Mutating a minibinder against the NAS-38 peptidase domain

The target is the peptidase M12A domain of the zinc metalloproteinase NAS-38 from Caenorhabditis elegans.

Target sequence: RKIGRNPLYKKWDTRGPISFDYAESIPFQTRQKIRSAMLLWQQHTCLRFEEGGPNVDRLEFFDGGGCSSFVGRVGGTQGISISTPGCDVVGIISHEIGHALGIFHEQARPDQERHIAINYNNIPLSRWNNFQAVGENHAETYNLPYDTGSVMHYGPYGFASDPYTPTIRTLERVQQSTIGQRAGPSFLDYQAINMAYGCT

Starting binder sequence: MGSRTEVLPSGAVLVTVTFVKGVHETVLLDIVNPRTGQLFPFYYSFPDPTEDEEPYEVFEFDGDRTSYRNERR

Co-folded model of the target and the binder:
């Protein structure tokens, strides 16, 4: 699992709960799904979230027409975009929260090439950087294994020019059907956060 | 993909980033605060890459605060 370690990718302060709010654009049913996604992270880590909390550094959920998040704590109010419809699924919301906690995509790990093959011939040149591994100076894996079942892993057809041909193939063929799952964080996703935040 | 910068009367800085359309997977961008040079990794997934209009996002930097809202309304 990749968690930012350098000064550009900060962690949240765990001495108290992480504050969050909703913009008016987030409808009631989506707020319930956001709470469910927060609960997943809370139940499996030492992190706590406080709706309406008092902290200056905080998360704000809003509907920006897509799914988006910064990686890690950026200071001040930082938005997570959850569109309704489109992104209002607990697994996808958990994925965006994972970014805000400091997790990059799984396939961006430095050991990427030992686990997947990228079919660059089926990816527009302008998108190749989305598949590049992050340098070891910018990420920590905590010696956790590469997780093709991570909620943070790309699916098999990301950025495909030809939609019938995968852009990502797993080297172990049985893993091909697992990449891109959005049911929720995997055990290793929780473990990476627990190690990054010093949860005991 | 391109970007432009606008300084508001308040002193806050808006950075508009125009995305290149793609499939439904997330785009990784490095958003730079033009006053400090501080770099923020940002993931965005497009809901429909076949839309007529190129998507864009606007980021606001005001002192040590970073705001992200969809300014395309």
């Amino acid at each position: 699992r990749k968690i930012g370690r350098n000064p550009l990718y900060k962690k949240w302060d765990t001495r108290g709960p992480i504050s969050f709010d909703y913009a008016e654009s987030i409808p009631f049913q989506t707020r319930q799904k956001i709470r469910s996604a927060m609960l997943l992270w809370q139940q499996h880590t030492c992190l706590r979230f406080e709706e309406g909390g008092p902290n200056v550094d905080r998360l704000e959920f809003f509907d920006g027409g897509g799914c988006s998040s910064f990686v890690g704590r950026v200071g001040g109010t930082q938005g997570i975009s959850i569109s309704t419809p489109g992104c209002d699924v607990v697994g996808i919301i958990s994925h965006e929260i994972g970014h805000a906690l400091g997790i990059f995509h799984e396939q961006a790990r430095p050991d990427q090439e030992r686990h997947i093959a990228i079919n660059y011939n089926n990816i527009p040149l302008s998108r190749w950087n989305n598949f590049q591994a992050v340098g070891e100076n910018h990420a920590e894996t905590y010696n956790l294994p590469y997780d093709t079942g991570s909620v943070m892993h790309y699916g098999p057809y990301g950025f495909a020019s030809d939609p019938y041909t995968p852009t990502i193939r797993t080297l172990e063929r049985v893993q091909q059907s697992t990449i891109g799952q959005r049911a929720g964080p995997s055990f290793l996703d929780y473990q990476a956060i627990n190690m990054a935040y010093g949860c005991t | 993909m391109g970007s432009r910068t606008e300084v508001l009367p308040s002193g806050a800085v808006l950075v508009t980033v125009t995305f290149v359309k793609g499939v439904h997977e997330t785009v990784l961008l490095d958003i730079v605060n033009p006053r400090t040079g501080q770099l923020f990794p940002f993931y965005y997934s497009f809901p429909d890459p076949t839309e007529d209009e190129e998507p864009y996002e606007v980021f606001e930097f005001d002192g040590d605060r970073t705001s992200y809202r969809n300014e395309r309304r």

Every structure and effect described here comes from a computed prediction of the interface, and none has been measured.

Step 1. T26D+T66V ranks far better than the starting design and becomes the parent sequence. The starting binder has no reliable placement on the target, whereas this one does. Its loop residue Asp26 hydrogen-bonds to the target's His95, His99 and His105, the histidines of the zinc-binding motif, and through its backbone to target Tyr154, although it lies near the like charge of target Glu96. On binder strand 6, Val66 rests against target Val74. A hydrogen-bond acceptor among histidines and a nonpolar side chain beside a valine both make chemical sense, and either could account for the gain.

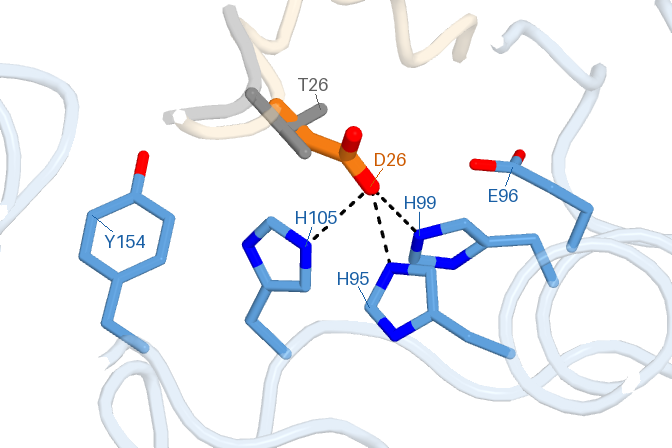
T26D among target His95, Glu96, His99, His105 and Tyr154, with the old side chain in gray, the new one in orange and target residues in blue. In every panel, a dashed line is a polar contact in that particular model; the text counts only contacts that most of the models share.

Step 2. Q38P+F42N+S45M is strongly disfavored by the calculation, and the parent sequence stays. In the parent, Phe42 on strand 4 lies across target Ser68, Ser69 and Phe70, binder Ser45 pairs its backbone with target Cys67, and binder Gln38 has no consistent partner. The variant cannot be placed with confidence. Losing the aromatic ring is a plausible cause, though proline could also distort the strand.

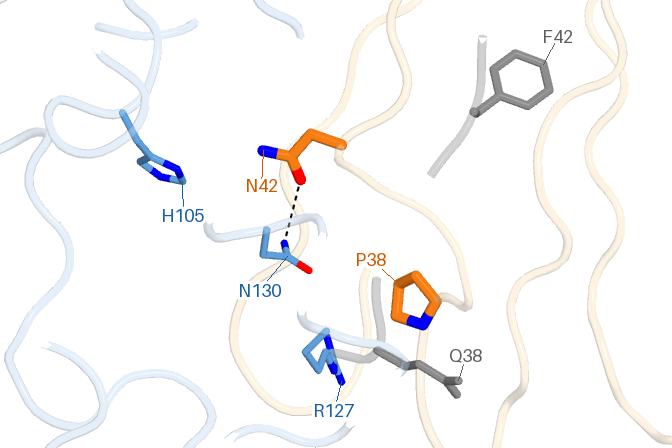
F42N and Q38P, with the parent binder overlaid on the new pose and target His105, Arg127 and Asn130 drawn.

Step 3. V27P+Q38N ranks worse and is dropped. Binder Val27, on strand 3, sits against target Phe159, while proline only grazes target Asn130 and Tyr154. Binder Asn38 merely brushes target Asn6. Nearby, binder Glu25 loses its salt bridge to target Arg182 and its hydrogen bond to target Gly155, which suggests that the rigid proline disturbs the preceding loop.

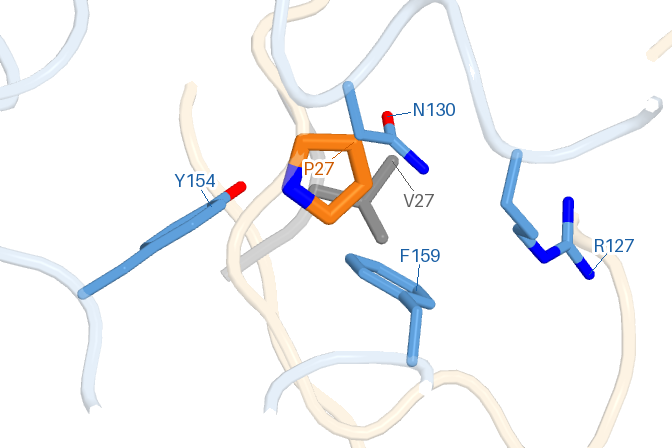
V27P with target Arg127, Asn130, Tyr154 and Phe159.

Step 4. V27L+N70L+R73Y leaves the ranking essentially unchanged, so the parent sequence stands. Binder Leu27 keeps target Phe159 and also reaches Arg127. On strand 6, binder Leu70 meets target Gly64, but Tyr73 gives up the arginine's contacts with target Asp63 and Gly64. The binder shifts on the target and its Glu25 loses the salt bridge, so gains and losses may cancel.

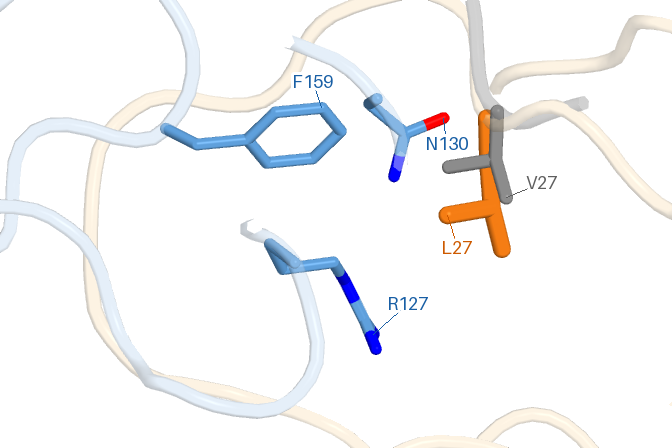
V27L beside target Arg127, Asn130 and Phe159.

Step 5. E25L+Y68K comes out far behind in the prediction and is discarded. The parent's Glu25 lies against target Tyr154, Gly158 and Phe159, with polar bonds to Gly155 and Arg182 that a leucine side chain cannot make. Its Tyr68, on strand 6, covers a target patch around Phe62 and Gly79 and hydrogen-bonds to target Glu60. With both replaced, no dependable binding mode emerges, perhaps because separate anchors weaken together.

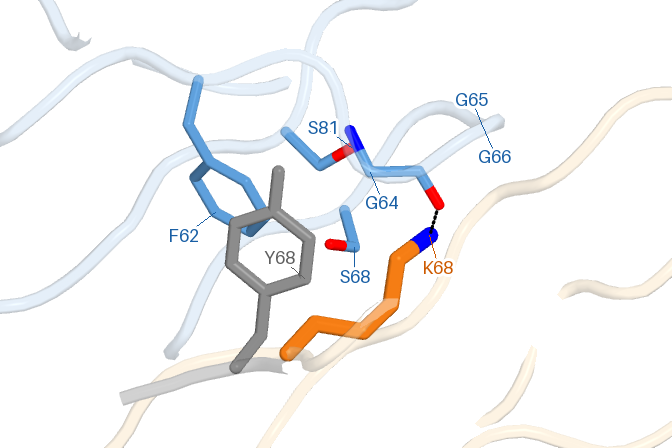
Y68K, with the parent binder overlaid on the new pose, near target Phe62, Gly64, Gly65, Gly66, Ser68 and Ser81.

Step 6. T18R+V20R+N70V is predicted to improve binding and is carried forward. Binder Asn70 scarcely reached target Phe62, whereas valine settles against both Phe62 and Gly64. Valine suits a strand and a nonpolar neighbor, making it the most visible explanation. Binder loop positions 18 and 20 have no stable target contact before or after, but the arginines could contribute indirectly.

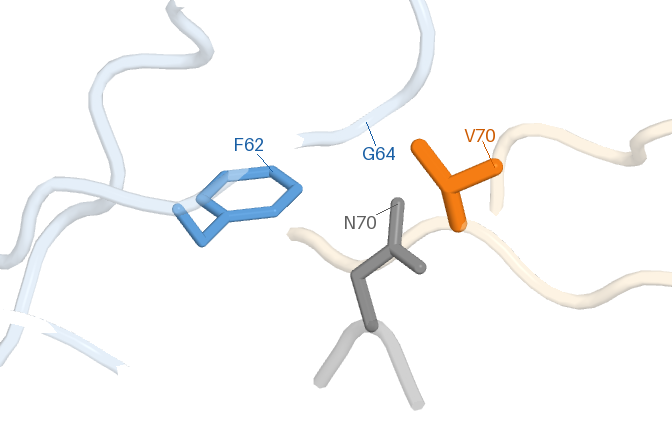
N70V next to target Phe62 and Gly64.

Step 7. P41F ranks level with the parent sequence and is not kept. Both residues, on binder strand 4, make a backbone hydrogen bond with target Val71 and contact Val71 and Phe104. Phenylalanine extends to target Leu8, Tyr9 and His138, while contacts elsewhere slip, including the bond from binder Asp26 to target His99. Covering more surface at one position need not improve the whole interface.

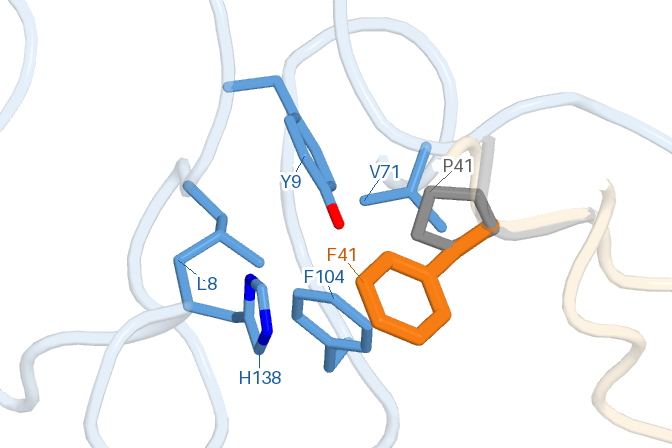
P41F among target Leu8, Tyr9, Val71, Phe104 and His138.

Step 8. E25S+F40L+Y68K is predicted to impair binding and is set aside. Binder Ser25 holds target Phe159 but no longer Gly158, and binder Leu40 retains the phenylalanine's partners, target Phe70 and Val74. Binder Lys68 keeps target Phe62 and adds Gly79 and a backbone bond to Thr77, yet loses Phe70. Aromatic rings may fit around target Phe70 better than these replacements, though the shorter residue at binder position 25 could share the blame.

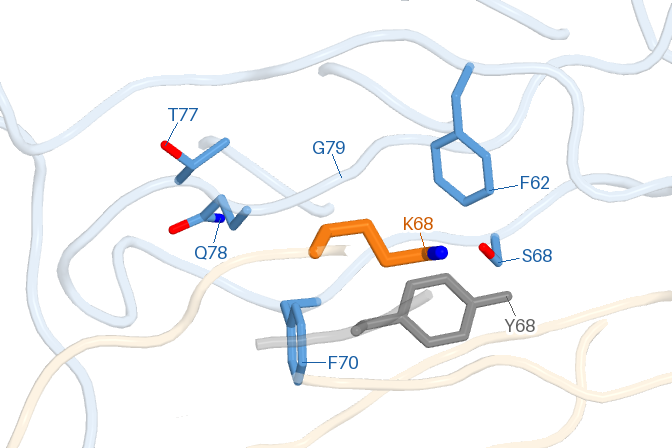
Y68K with target Phe62, Ser68, Phe70, Thr77, Gln78 and Gly79.

Step 9. L39V+Y44A+F46G comes out ahead in the prediction, giving a new parent sequence. Binder position 39 stays clear of the target, and Ala44 skims target Cys67 and Ser68 just as tyrosine did. Binder Gly46 surrenders most of the phenylalanine's contact with target Gly65 and Gly66. The contacts do not explain the gain; smaller side chains might let strand 4 and the following loop sit more comfortably.

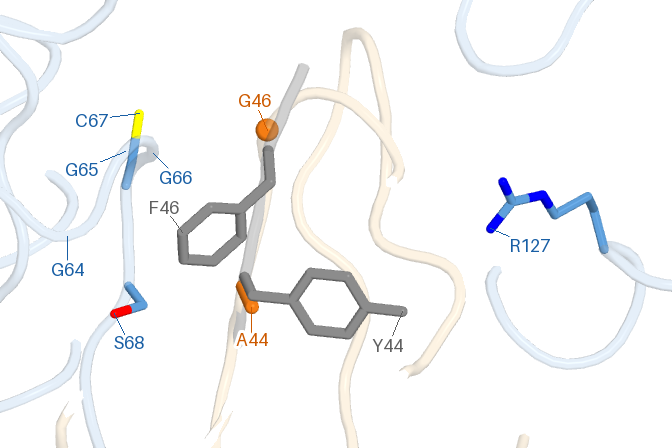
F46G and Y44A with target Gly64, Gly65, Gly66, Cys67, Ser68 and Arg127.

Step 10. S3V is slightly favored by the calculation and is retained. Neither residue, on binder strand 1, makes lasting contact with the target. Any benefit is presumably indirect, perhaps through valine's preference for strands.

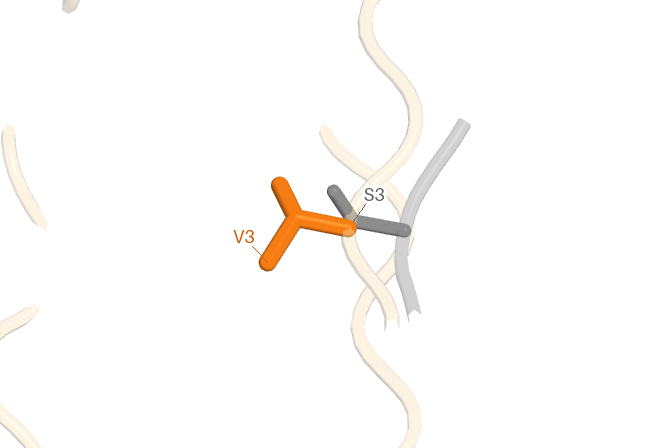
S3V, with no target residue near enough to draw.

Step 11. With K21N+D26E+V27D, the prediction hardly moves, and the parent sequence remains. Binder Glu26 bonds to the same target histidines as aspartate. Binder Asp27 stays against target Phe159 and gains a salt bridge to Arg127 and a hydrogen bond to Asn130. However, binder positions 20 and 21 lose their backbone bonds to target Arg127, and binder Glu25 loses its salt bridge to target Arg182. The new polar contacts appear only to replace old ones.

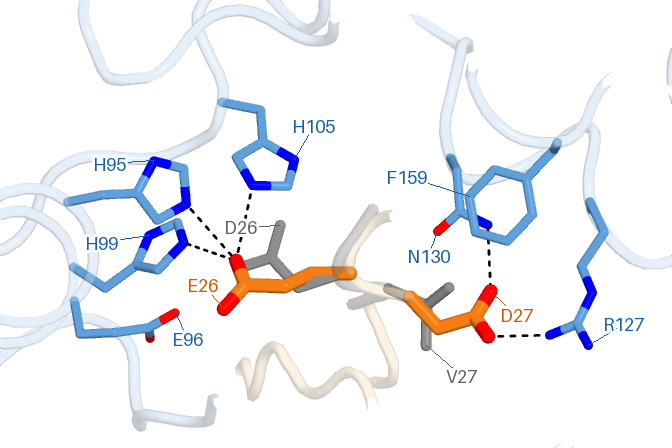
D26E and V27D with target His95, Glu96, His99, His105, Arg127, Asn130 and Phe159.

Step 12. H24P+E57F ranks better, and both mutations join the parent sequence. Binder position 24 has no regular target partner in either form, and Phe57 on strand 5 only brushes target Ser68. Elsewhere, binder Asp26 closes onto target His105, binder Leu28 gains a backbone bond to target Asn130, and binder Pro47 meets target Gly65. Proline may steady the loop that carries Asp26, but its effect cannot be separated from that of Phe57.

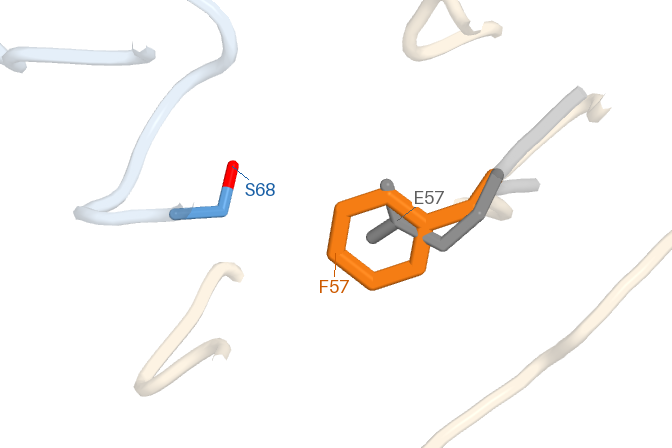
E57F near target Ser68.

Step 13. G22N+D26E probably ranks worse and is not adopted. Binder Glu26 hydrogen-bonds to target His95, His99 and His105 but lacks aspartate's close packing against His105. Binder Asn22 exchanges faint contact with target Phe159 and Ala160 for faint contact with Arg127, and the contacts just gained by binder Leu28 and Pro47 disappear. Glutamate was tolerated in step 11, so any penalty may depend on its neighbors or on losing the flexible glycine.

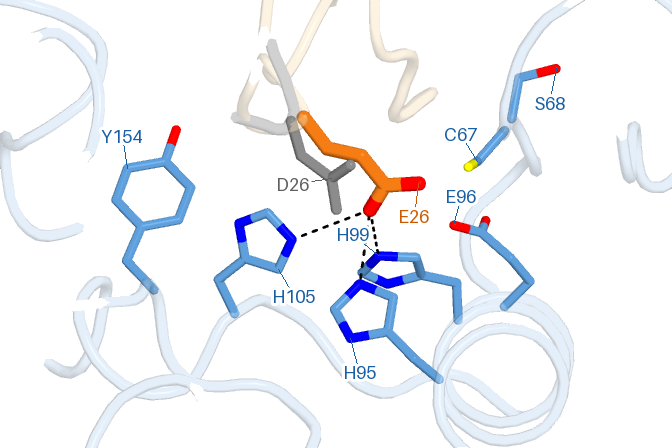
D26E with target Cys67, Ser68, His95, Glu96, His99, His105 and Tyr154.

Step 14. G22R+P47F is neither favored nor disfavored, leaving the parent sequence in place. Binder Phe47 spreads along the target from Gly64 to Ser68, where proline met only Gly65, while binder Arg22 grazes target Arg127. Meanwhile, binder Glu25 loses its bond to target Gly155, and binder Val27 leaves target Phe159. Extra contact on one side seems to be paid for on the other.

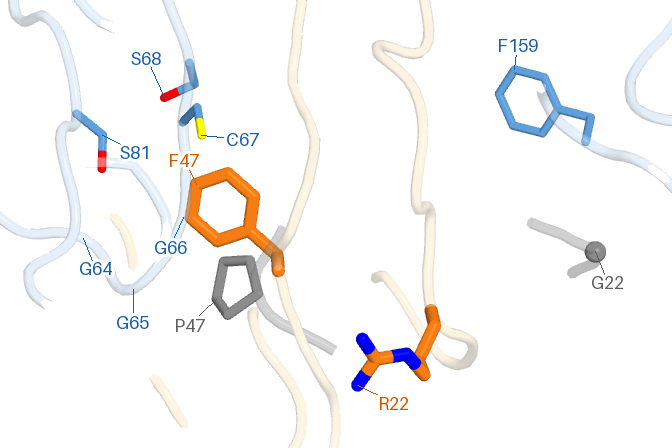
P47F and G22R with target Gly64 through Ser68, Ser81 and Phe159.

Step 15. For D26Y+F42T+Y43M, the ranking is far worse, and the variant is rejected. In the parent, Tyr43 pairs its backbone with target Ser69, nestles among target Val71, His99, Phe104 and His105, and hydrogen-bonds to the His105 backbone. Replacing it along with binder Phe42 and Asp26 leaves no trustworthy placement. The loss of adjacent aromatic rings from strand 4 is a likely cause, although no single mutation is isolated.

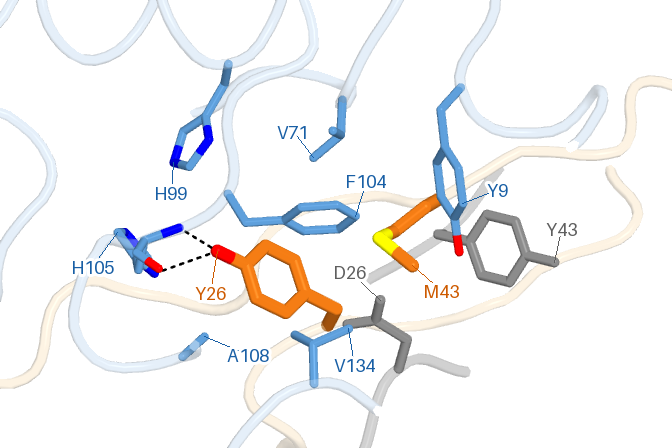
D26Y and Y43M, with the parent binder overlaid on the new pose, among target Tyr9, Val71, His99, Phe104 and His105.

Step 16. D26Y+P41L comes out about even with the parent sequence, which is kept. Binder Tyr26 trades the histidine hydrogen bonds for packing against target His105 and Tyr154, preserves the backbone bond to Tyr154, and removes the like charge near target Glu96. Binder Leu41 keeps proline's contacts and adds target Tyr9. An acid at position 26 is thus dispensable in this setting, which points toward positions 42 and 43 as the main trouble in step 15.

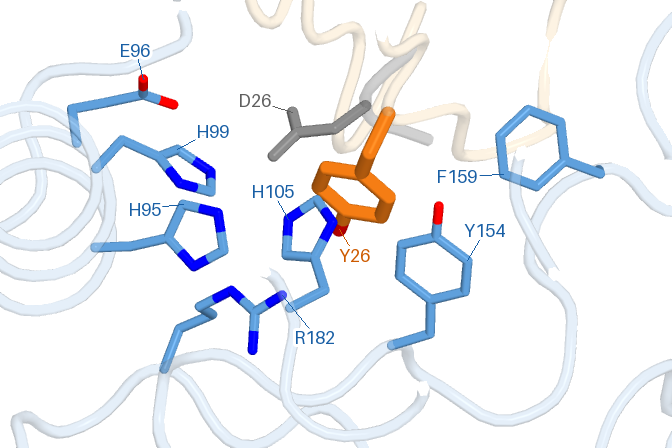
D26Y with target His95, Glu96, His99, His105, Tyr154, Phe159 and Arg182.

Step 17. F40I+F42N is predicted to impair binding severely and goes no further. Both binder phenylalanines lean on target Phe70, with Phe40 also reaching target Val74, and without them the binder's position becomes uncertain. Every variant with a small polar residue at position 42 has fared this way, suggesting a need for nonpolar bulk, though each carried other mutations.

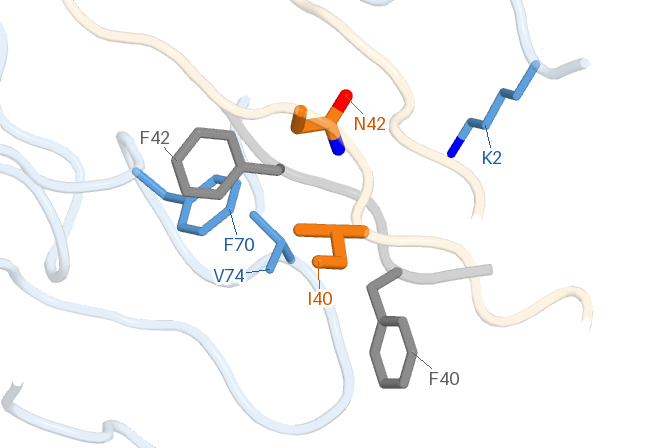
F42N and F40I, with the parent binder overlaid on the new pose and target Lys2, Phe70 and Val74 drawn.

Step 18. K21L+F42I comes out behind in the prediction, so the parent sequence is unchanged. Binder Ile42 holds target Ser69 and Phe70 but loses Ser68. Binder Leu21 gains a backbone bond to target Arg127, while binder Arg20 moves near that residue's like charge. Isoleucine seems nonpolar enough to keep the binder docked without matching the reach of a flat ring, although the loop mutation may also cost something.

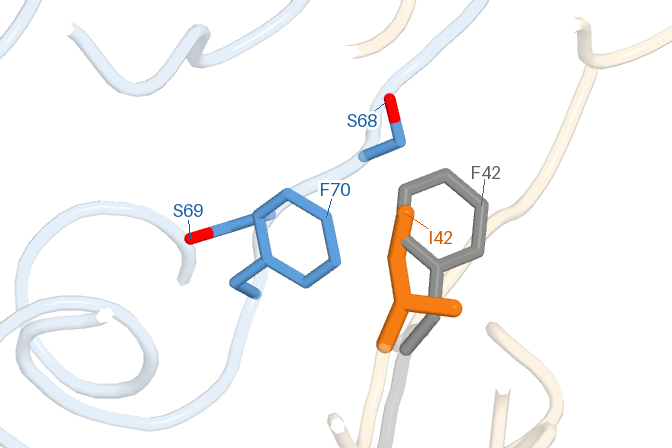
F42I against target Ser68, Ser69 and Phe70.

The best design overall is the one from step 12, carrying S3V+T18R+V20R+H24P+T26D+L39V+Y44A+F46G+E57F+T66V+N70V. It ranks far better than the start, and its interface is predicted with confidence.

Final binder sequence: MGVRTEVLPSGAVLVTVRFRKGVPEDVLLDIVNPRTGQVFPFYASGPDPTEDEEPYFVFEFDGDRVSYRVERR

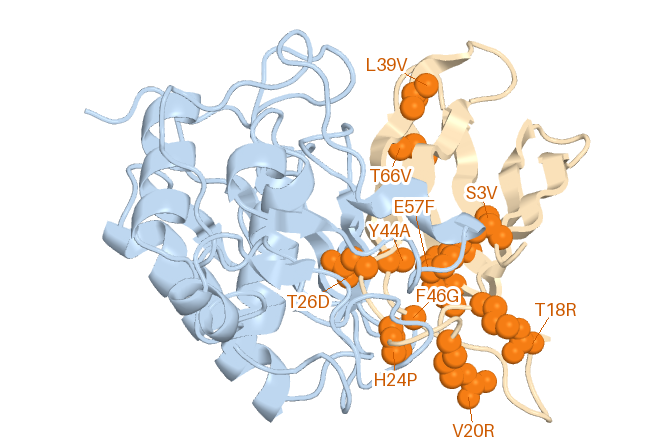
The final complex, with the target in pale blue, the binder in pale orange and side chains that differ from the start as orange spheres.

Against this target, the predictions favor a binder whose backbone at positions 41, 43 and 45 pairs with target Val71, Ser69 and Cys67. Along that stretch they favor aromatic side chains: binder Phe40 and Phe42 around target Phe70, and binder Tyr43 beside target His99, Phe104 and His105. On strand 6, the preferred combination is Tyr68 flanked by the small nonpolar Val66 and Val70, covering target Phe62, Gly64, Phe70 and Val74.

The binder's residues 23 to 28 form the other main contact. There the best design has Val23 and Val27 against the target loop around Phe159, Glu25 bonded to target Gly155, and Asp26 at the target histidines, although glutamate or tyrosine at 26 can rank as well in some combinations. The calculation disfavors variants that put a small polar residue at binder position 42, strip the interface aromatics at 40, 43 or 68, or place proline at 27. Extra bulk at 41 or 47 brings no predicted gain, and small residues suffice at 44 and 46.